Target, xanthine phosphoribosyltransferase from Erysipelothrix: MELLKQRIREAGIARTEEILDVSTFFNAQVDARLMQAIGDDFAEHFKDHDFDVFVTVESSGIAPSVFASLAAQKPLVIIKKSQKVMDDPRFVQQASFSFTKGNAYHLTTQLEFIKGKRIILIDDFLAQGSVVTNVETLLHKADATLVATGICISKDYQPGYQKLSAEGKDVYCQVHVTALEPQTNAIHIK

Starting minibinder, 64 residues: QIKYDEKDLEIFEQMLKIYLSRRSGFSSKQASEFQELFQELQKRNEGLLEYFAEVVNKYHEENQ

Here is the predicted structure of the unmutated complex.
């Protein structure tokens, strides 16, 4: 997706070899016209997929997911992150781990929102791929199916995309970032 | 009452070893290894995985 590639080249910051900072236009300050284009791109890509709802995980995935939901005319379910195990049958949970924070959390949603549904996950970044795997496991607990995943930015210098592709998962990434050079602020995009 | 076999315990211990050996964060290699073990334990013994999550979160809270 060329508009997103252009914005990353113009305003992205290679903080480290691992960290791409897009805070000025994507995940702290939001460019709504860019988000509309992101949503339109996902809607066009998934137009022939047979699915019922989008899901995303809070927080930074919400903006692109809302615009995808609007453009495709499909509802969006926002999966929450909880530190607590819930003893309430209305909810379904999946243990997950935050490598950034160094702690565990639970992906959490109400069962009725996803039960038996065909689902597309939208998220902002793909790195290790653990969010995709854990969301799929959460959905299986509700007899739901992850039919595809849409990602705005894949960090291809991490294993997630290659691993999910090798497993035969349907993963669409709008931008593939192959390397970051913080000394020169070089952001390598396929 | 979490029942587990010898393999489950090996996975649990390996995950804990990786977690405790980290410094300011997980290297890409550590994160990949940890994620593979996390998924394997999830498939084998979800109850033991939940216990692992509790142990790690208690450790994290005590070391902030």
């Amino acid at each position: 997706m060329e508009l997103l590639k252009q914005r990353i080249r113009e305003a992205g910051i290679a903080r480290t070899e691992e960290i791409l900072d897009v805070s000025t236009f994507f995940n702290a300050q939001v460019d709504a016209r860019l988000m509309q284009a992101i949503g339109d791109d996902f809607a066009e890509h998934f137009k022939d997929h047979d699915f019922d709802v989008f899901v995303t995980v809070e927080s930074s995935g919400i903006a692109p997911s809302v615009f995808a939901s609007l453009a495709a005319q499909k509802p969006l379910v926002i999966i929450k992150k909880s530190q607590k195990v819930m003893d309430d049958p209305r909810f379904v949970q999946q243990a997950s781990f935050s490598f950034t924070k160094g702690n565990a959390y639970h992906l959490t949603t109400q069962l009725e929102f996803i039960k038996g549904k065909r689902i597309i996950l939208i998220d902002d970044f793909l790195a290790q791929g653990s969010v995709v795997t854990n969301v799929e496991t959460l959905l299986h607990k509700a007899d739901a199916t992850l039919v595809a995943t849409g990602i705005c930015i894949s960090k291809d210098y991490q294993p997630g995309y290659q691993k999910l592709s090798a497993e035969g998962k349907d993963v669409y990434c709008q931008v593939h970032v192959t390397a970051l050079e913080p000394q020169t602020n070089a952001i390598h995009i396929k | 009452q979490i029942k587990y076999d010898e393999k489950d315990l090996e996975i649990f211990e390996q995950m804990l070893k990786i977690y405790l050996s980290r410094r300011s964060g997980f290297s890409s290699k550590q994160a990949s290894e940890f994620q593979e073990l996390f998924q394997e334990l999830q498939k084998r013994n979800e109850g033991l995985l939940e216990y692992f999550a509790e142990v790690v979160n208690k450790y994290h809270e005590e070391n902030q």

The site spans two target strands, bearing Q94 to F97 and G102 to H106, the loop between them with F99, and neighbouring helices bearing S130, T133, N134, T137, K141 and K163. Every structure and binding effect described here comes from computation, not experiment.

## Y19->D

Could you tell me whether Y19->D improves the binder's affinity? No, predicted affinity drops sharply. Y19, in the binder's first helix, rests against target F97 and hydrogen bonds to the backbone of target G102. With aspartate, the complex cannot be modelled reliably. A short, charged side chain probably can neither cover the aromatic ring nor reach that backbone.

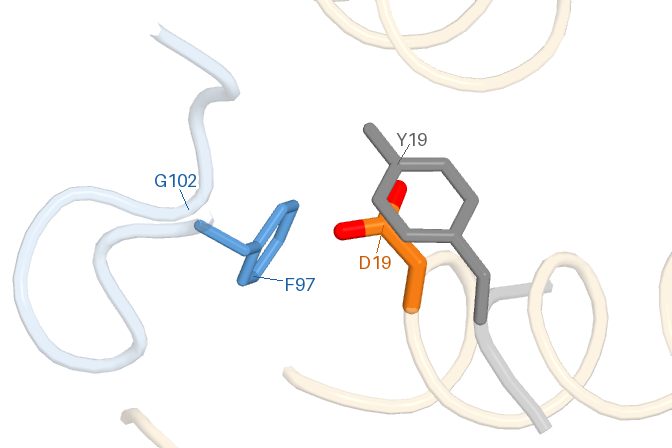
Y19->D beside target F97 and G102, with the old side chain gray, the new one orange and target residues blue. In every panel, a dashed line is a polar contact in that particular model; the discussion ignores those that don't recur across predictions.

## Q42->F

Is it true that Q42->F would impair recognition of the target? True, predicted recognition is severely impaired. Q42, in the binder's second helix, hydrogen bonds to target Q94, whereas the variant finds no convincing binding arrangement. Phenylalanine cannot make that bond and may be too bulky here.

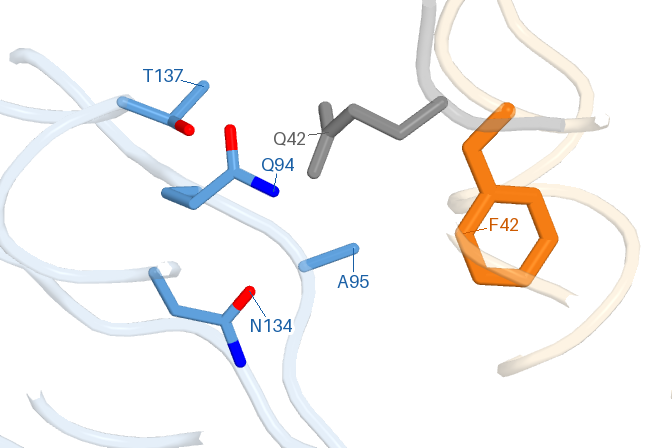
Q42->F, overlaid on the earlier design's pose, with target Q94, A95, N134 and T137.

## F52->L

Is F52->L an improvement on the best design so far? Yes, it is predicted to bind better, and the swap is kept. Neither residue at this position in the third helix touches the target consistently, so contacts do not explain the gain. Leucine may fit better among the binder's own helices.

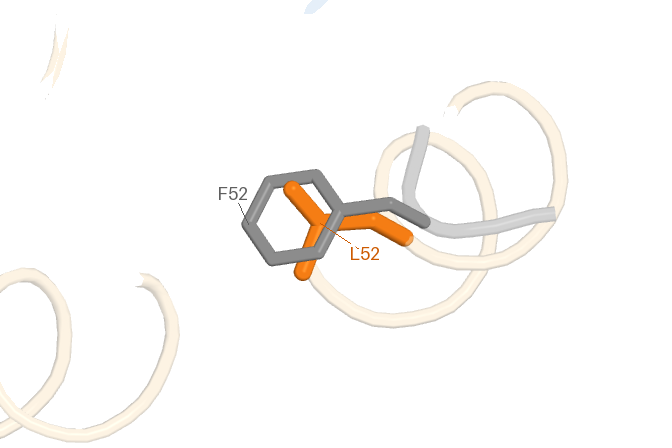
F52->L, with no target residue near enough to draw.

## N57->V

How does binding shift, if at all, with N57->V? Predicted binding shifts far downward. N57, in the third helix, lies against target A104 and hydrogen bonds to its backbone and to target Q83. Valine keeps only the nonpolar contact. Binder V56 gains contact with target N103 and A104, while binder E50 stops resting against target H106. The lost hydrogen bonds are the likeliest cost, since valine has no polar side-chain group.

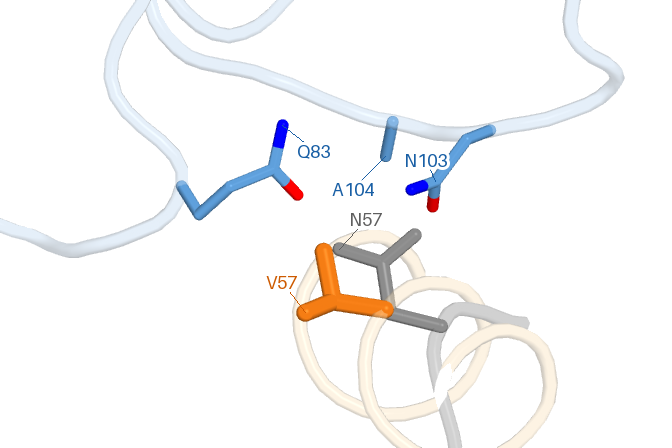
N57->V with target Q83, N103 and A104.

## E36->D

What does E36->D do to complex formation? Complex formation is predicted to be favoured, and the swap carries forward. E36, in the second helix, pairs with target K163 in the starting model but has no stable contact in the best design so far. D36 forms that salt bridge, though binder S32 loses a hydrogen bond to target Q128. The shorter side chain may hold the charge more steadily by the lysine.

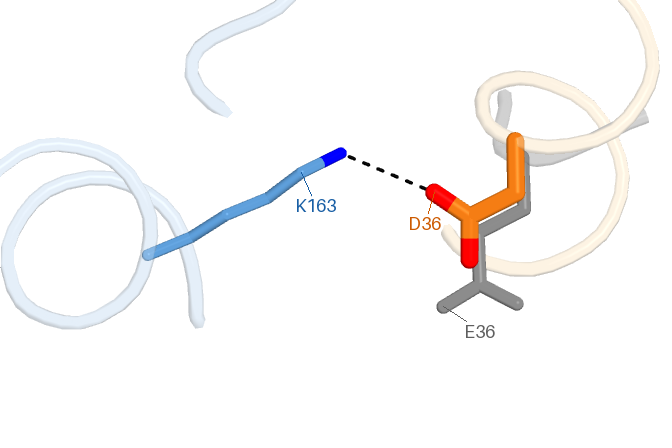
E36->D with target K163.

## E46->D

Does the E46->D variant bind more tightly than the best design so far? No, its modelled binding is weaker. Both acids, in the third helix, form a salt bridge with target K141, but binder Q42 loses its hydrogen bond to target Q94. Reaching the lysine with a shorter side chain may pull the neighbouring interface out of line.

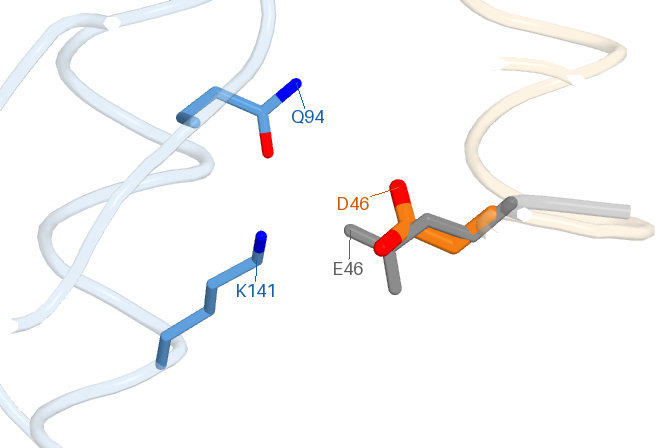
E46->D with target Q94 and K141.

## F38->R

Would F38->R raise affinity for the target? No, computed affinity falls steeply. From the second helix, F38 lies across target A95, S96 and F97. Arginine yields no trustworthy model of the complex, probably because it puts a charge on a largely nonpolar patch that suits a flat ring.

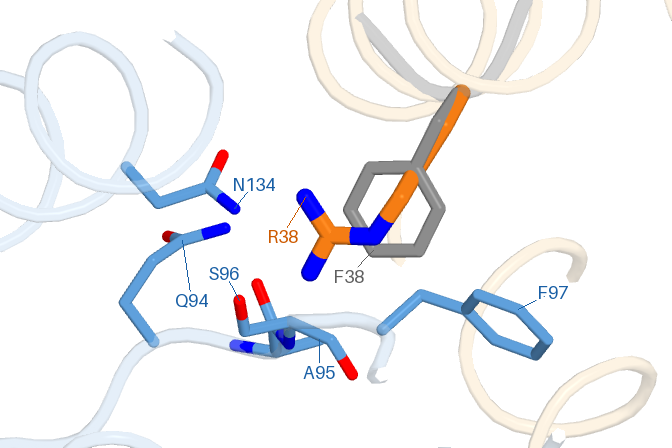
F38->R, overlaid on the earlier design's pose, with target A95, S96 and F97.

## E13->D and Q35->D

Would E13->D together with Q35->D impair recognition? No, recognition is predicted to improve, and both swaps stay. Position 13, in the first helix, has no lasting target contact before or after. In the second helix, D35 keeps the contact Q35 makes with target S130 and adds target F99, while binder Q39 gains a hydrogen bond to target N134. A closer fit here is plausible, but neither swap can be credited alone.

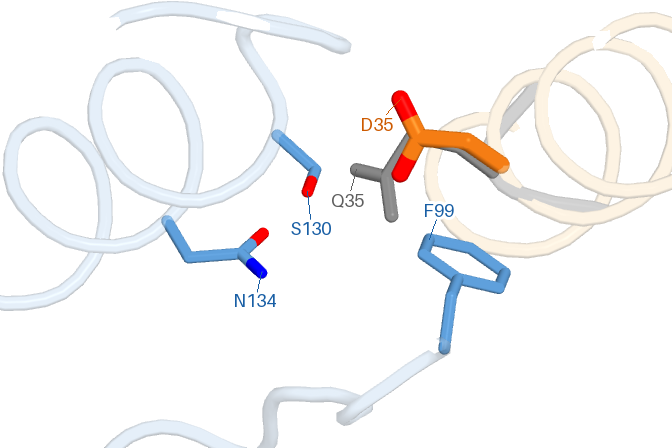
Q35->D with target F99, S130 and N134.

## F26->Y and E50->D

Does combining F26->Y and E50->D improve on the best design so far? No, it is predicted to be a long step backward. Binder loop residue F26 touches target F97 and F99; tyrosine keeps only F99. In the third helix, D50 retains the hydrogen bond to target H106 but trades its packing there for target V85.

Binder Y19 also leaves F97 for target G102, and binder D35 loses target F99 and S130, while binder R22 gains F99 and G102. Uncovering F97 may be the main cost, though either swap could be responsible.

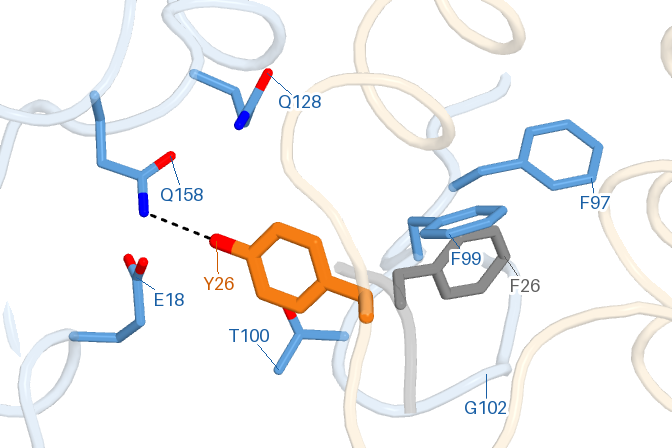
F26->Y with target F97, F99 and G102.

## Q42->N

Which way does binding move with Q42->N? In the prediction it hardly moves, and Q42 stays. Asparagine gives up glutamine's contact with target T137 but preserves the hydrogen bond to target Q94. Given the result with phenylalanine, a modestly sized amide seems more important than its exact length.

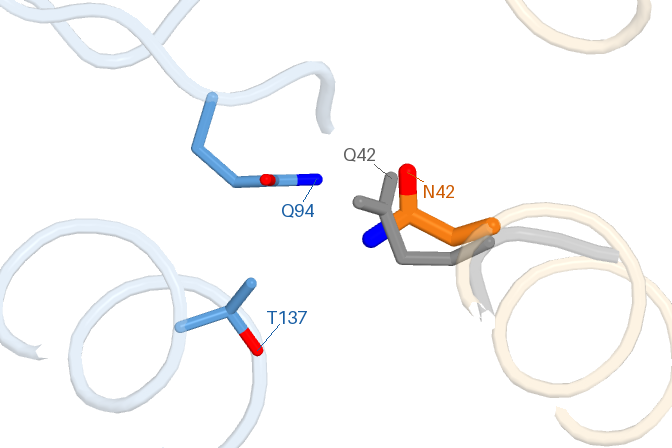
Q42->N with target Q94 and T137.

## V56->I

How does V56->I affect complex formation? It is predicted to be essentially unaffected, so V56 remains. Both branched, nonpolar residues reach target F97 from the third helix, and isoleucine's extra carbon finds no new partner.

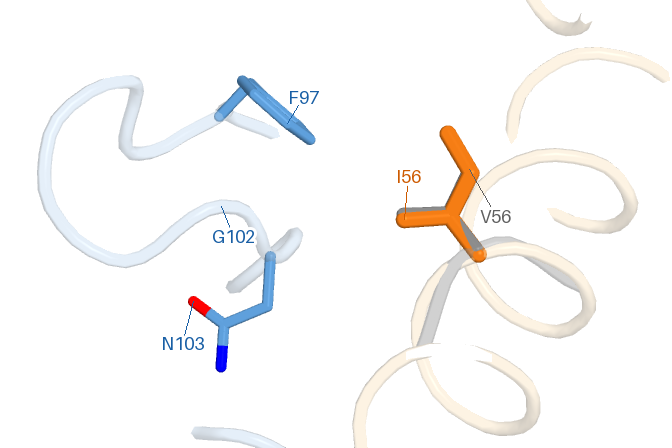
V56->I with target F97, G102 and N103.

## A53->L

Does A53->L make the binder hold the target more tightly? Yes, predicted binding is tighter, and the swap is adopted. A53, in the third helix, only grazes target A104, whereas leucine settles against it. Filling that small nonpolar gap appears to outweigh the contact binder D35 loses with target F99.

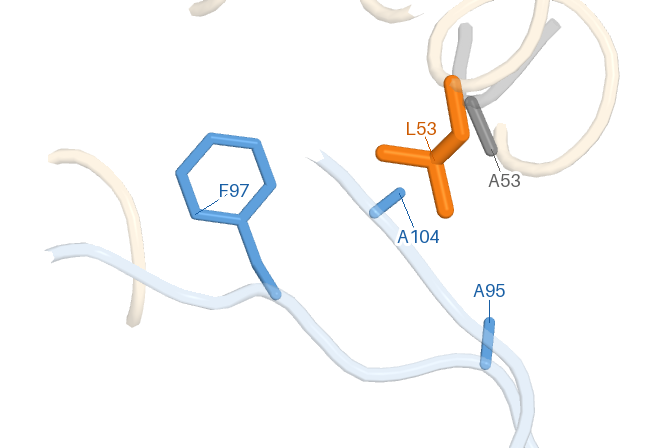
A53->L with target A95, F97 and A104.

## S28->N

Can you say whether S28->N improves affinity? No, expected affinity is steady, and S28 stays. This residue in the second helix switches its hydrogen bond from target Q128 to target E18, and binder D35 regains target F99. Trading one polar partner for another seems to come out even.

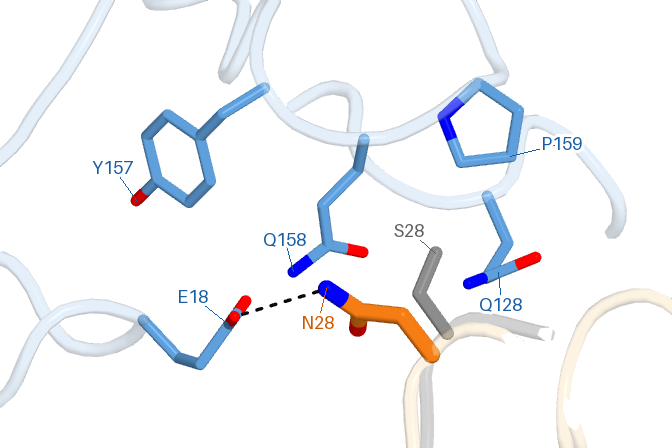
S28->N with target E18 and Q128.

## V56->I with L53 present

Would V56->I impair recognition now that the binder carries L53? No, modelled recognition stays about level, and valine is retained. Either residue still leans on target F97, so the larger neighbour apparently creates no use for the extra carbon.

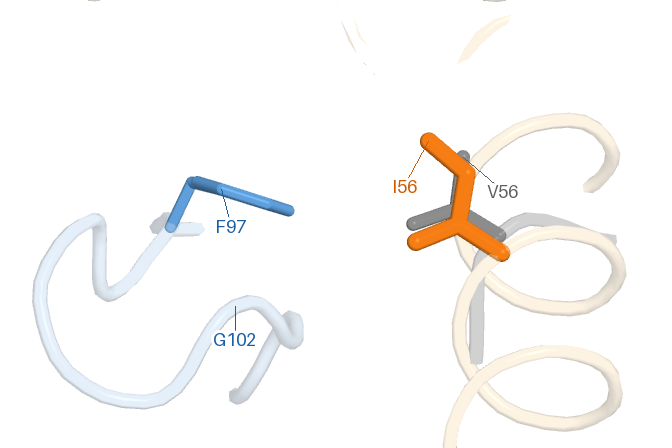
V56->I with target F97 and G102.

## F26->A and D35->F

Is the design with F26->A and D35->F an improvement? No, it is a predicted step backward. A26 keeps target F99 but loses target F97. F35 adds target G129 and T133 to the existing S130 contact. Binder I18 also meets target F99, binder R22 hydrogen bonds to that residue's backbone, and binder Y19 settles against target G102. As with tyrosine at position 26, reduced cover of F97 is a likely cost, but the two swaps cannot be separated.

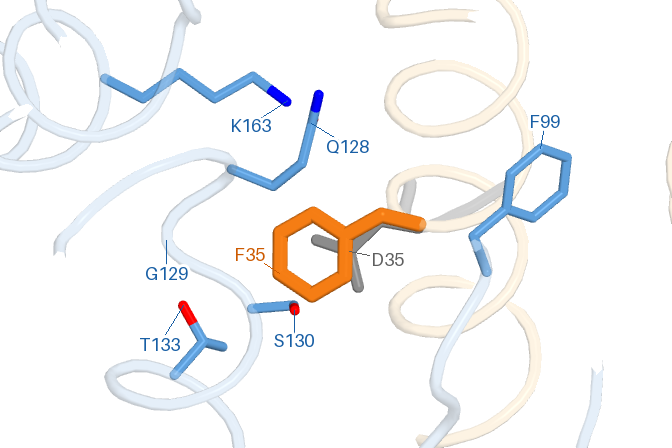
D35->F with target G129, S130 and T133.

## L53->F

How does binding respond to L53->F? It shifts downward in the prediction, so L53 stays. Phenylalanine keeps target A104 and adds target A95 and F97, while binder F38 gains target N134. The added contacts do not explain the decline, though the rigid ring may crowd a space that leucine fills comfortably.

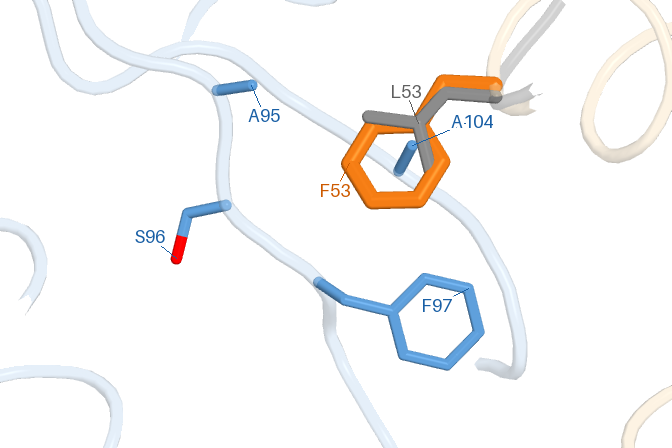
L53->F with target A95, S96, F97 and A104.

## What this target wants

The best design overall carries E13->D, Q35->D, E36->D, F52->L and A53->L, and is predicted to bind far better than the start.

Final sequence: QIKYDEKDLEIFDQMLKIYLSRRSGFSSKQASEFDDLFQELQKRNEGLLEYLLEVVNKYHEENQ

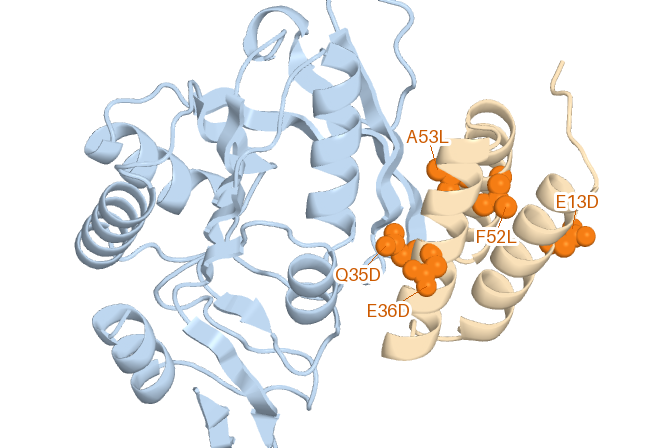
The final complex, with the target pale blue, the binder pale orange and the changed side chains as orange spheres.

The predictions favour an aromatic cluster of binder Y19, F26, F34 and F38 around target F97, with F26 and F34 also covering target F99. Y19 and F38 have the clearest support; F26 changes only alongside other swaps, and F34 is untested. Beside the cluster, they favour medium-sized nonpolar residues: leucine at binder 53 against target A104, and valine or isoleucine at 56.

Around this core, the models favour polar partners of suitable reach: binder N57 for the backbone of target A104, glutamine or asparagine at 42 for target Q94, the shorter D36 for target K163 and the longer E46 for target K141. Binder Q39 and E50 add hydrogen bonds to target N134 and H106.

The predictions argue against charged replacements at binder 19 and 38, nonpolar replacements for the amides at 42 and 57, and a bulky ring at 53, even where it touches more of the target.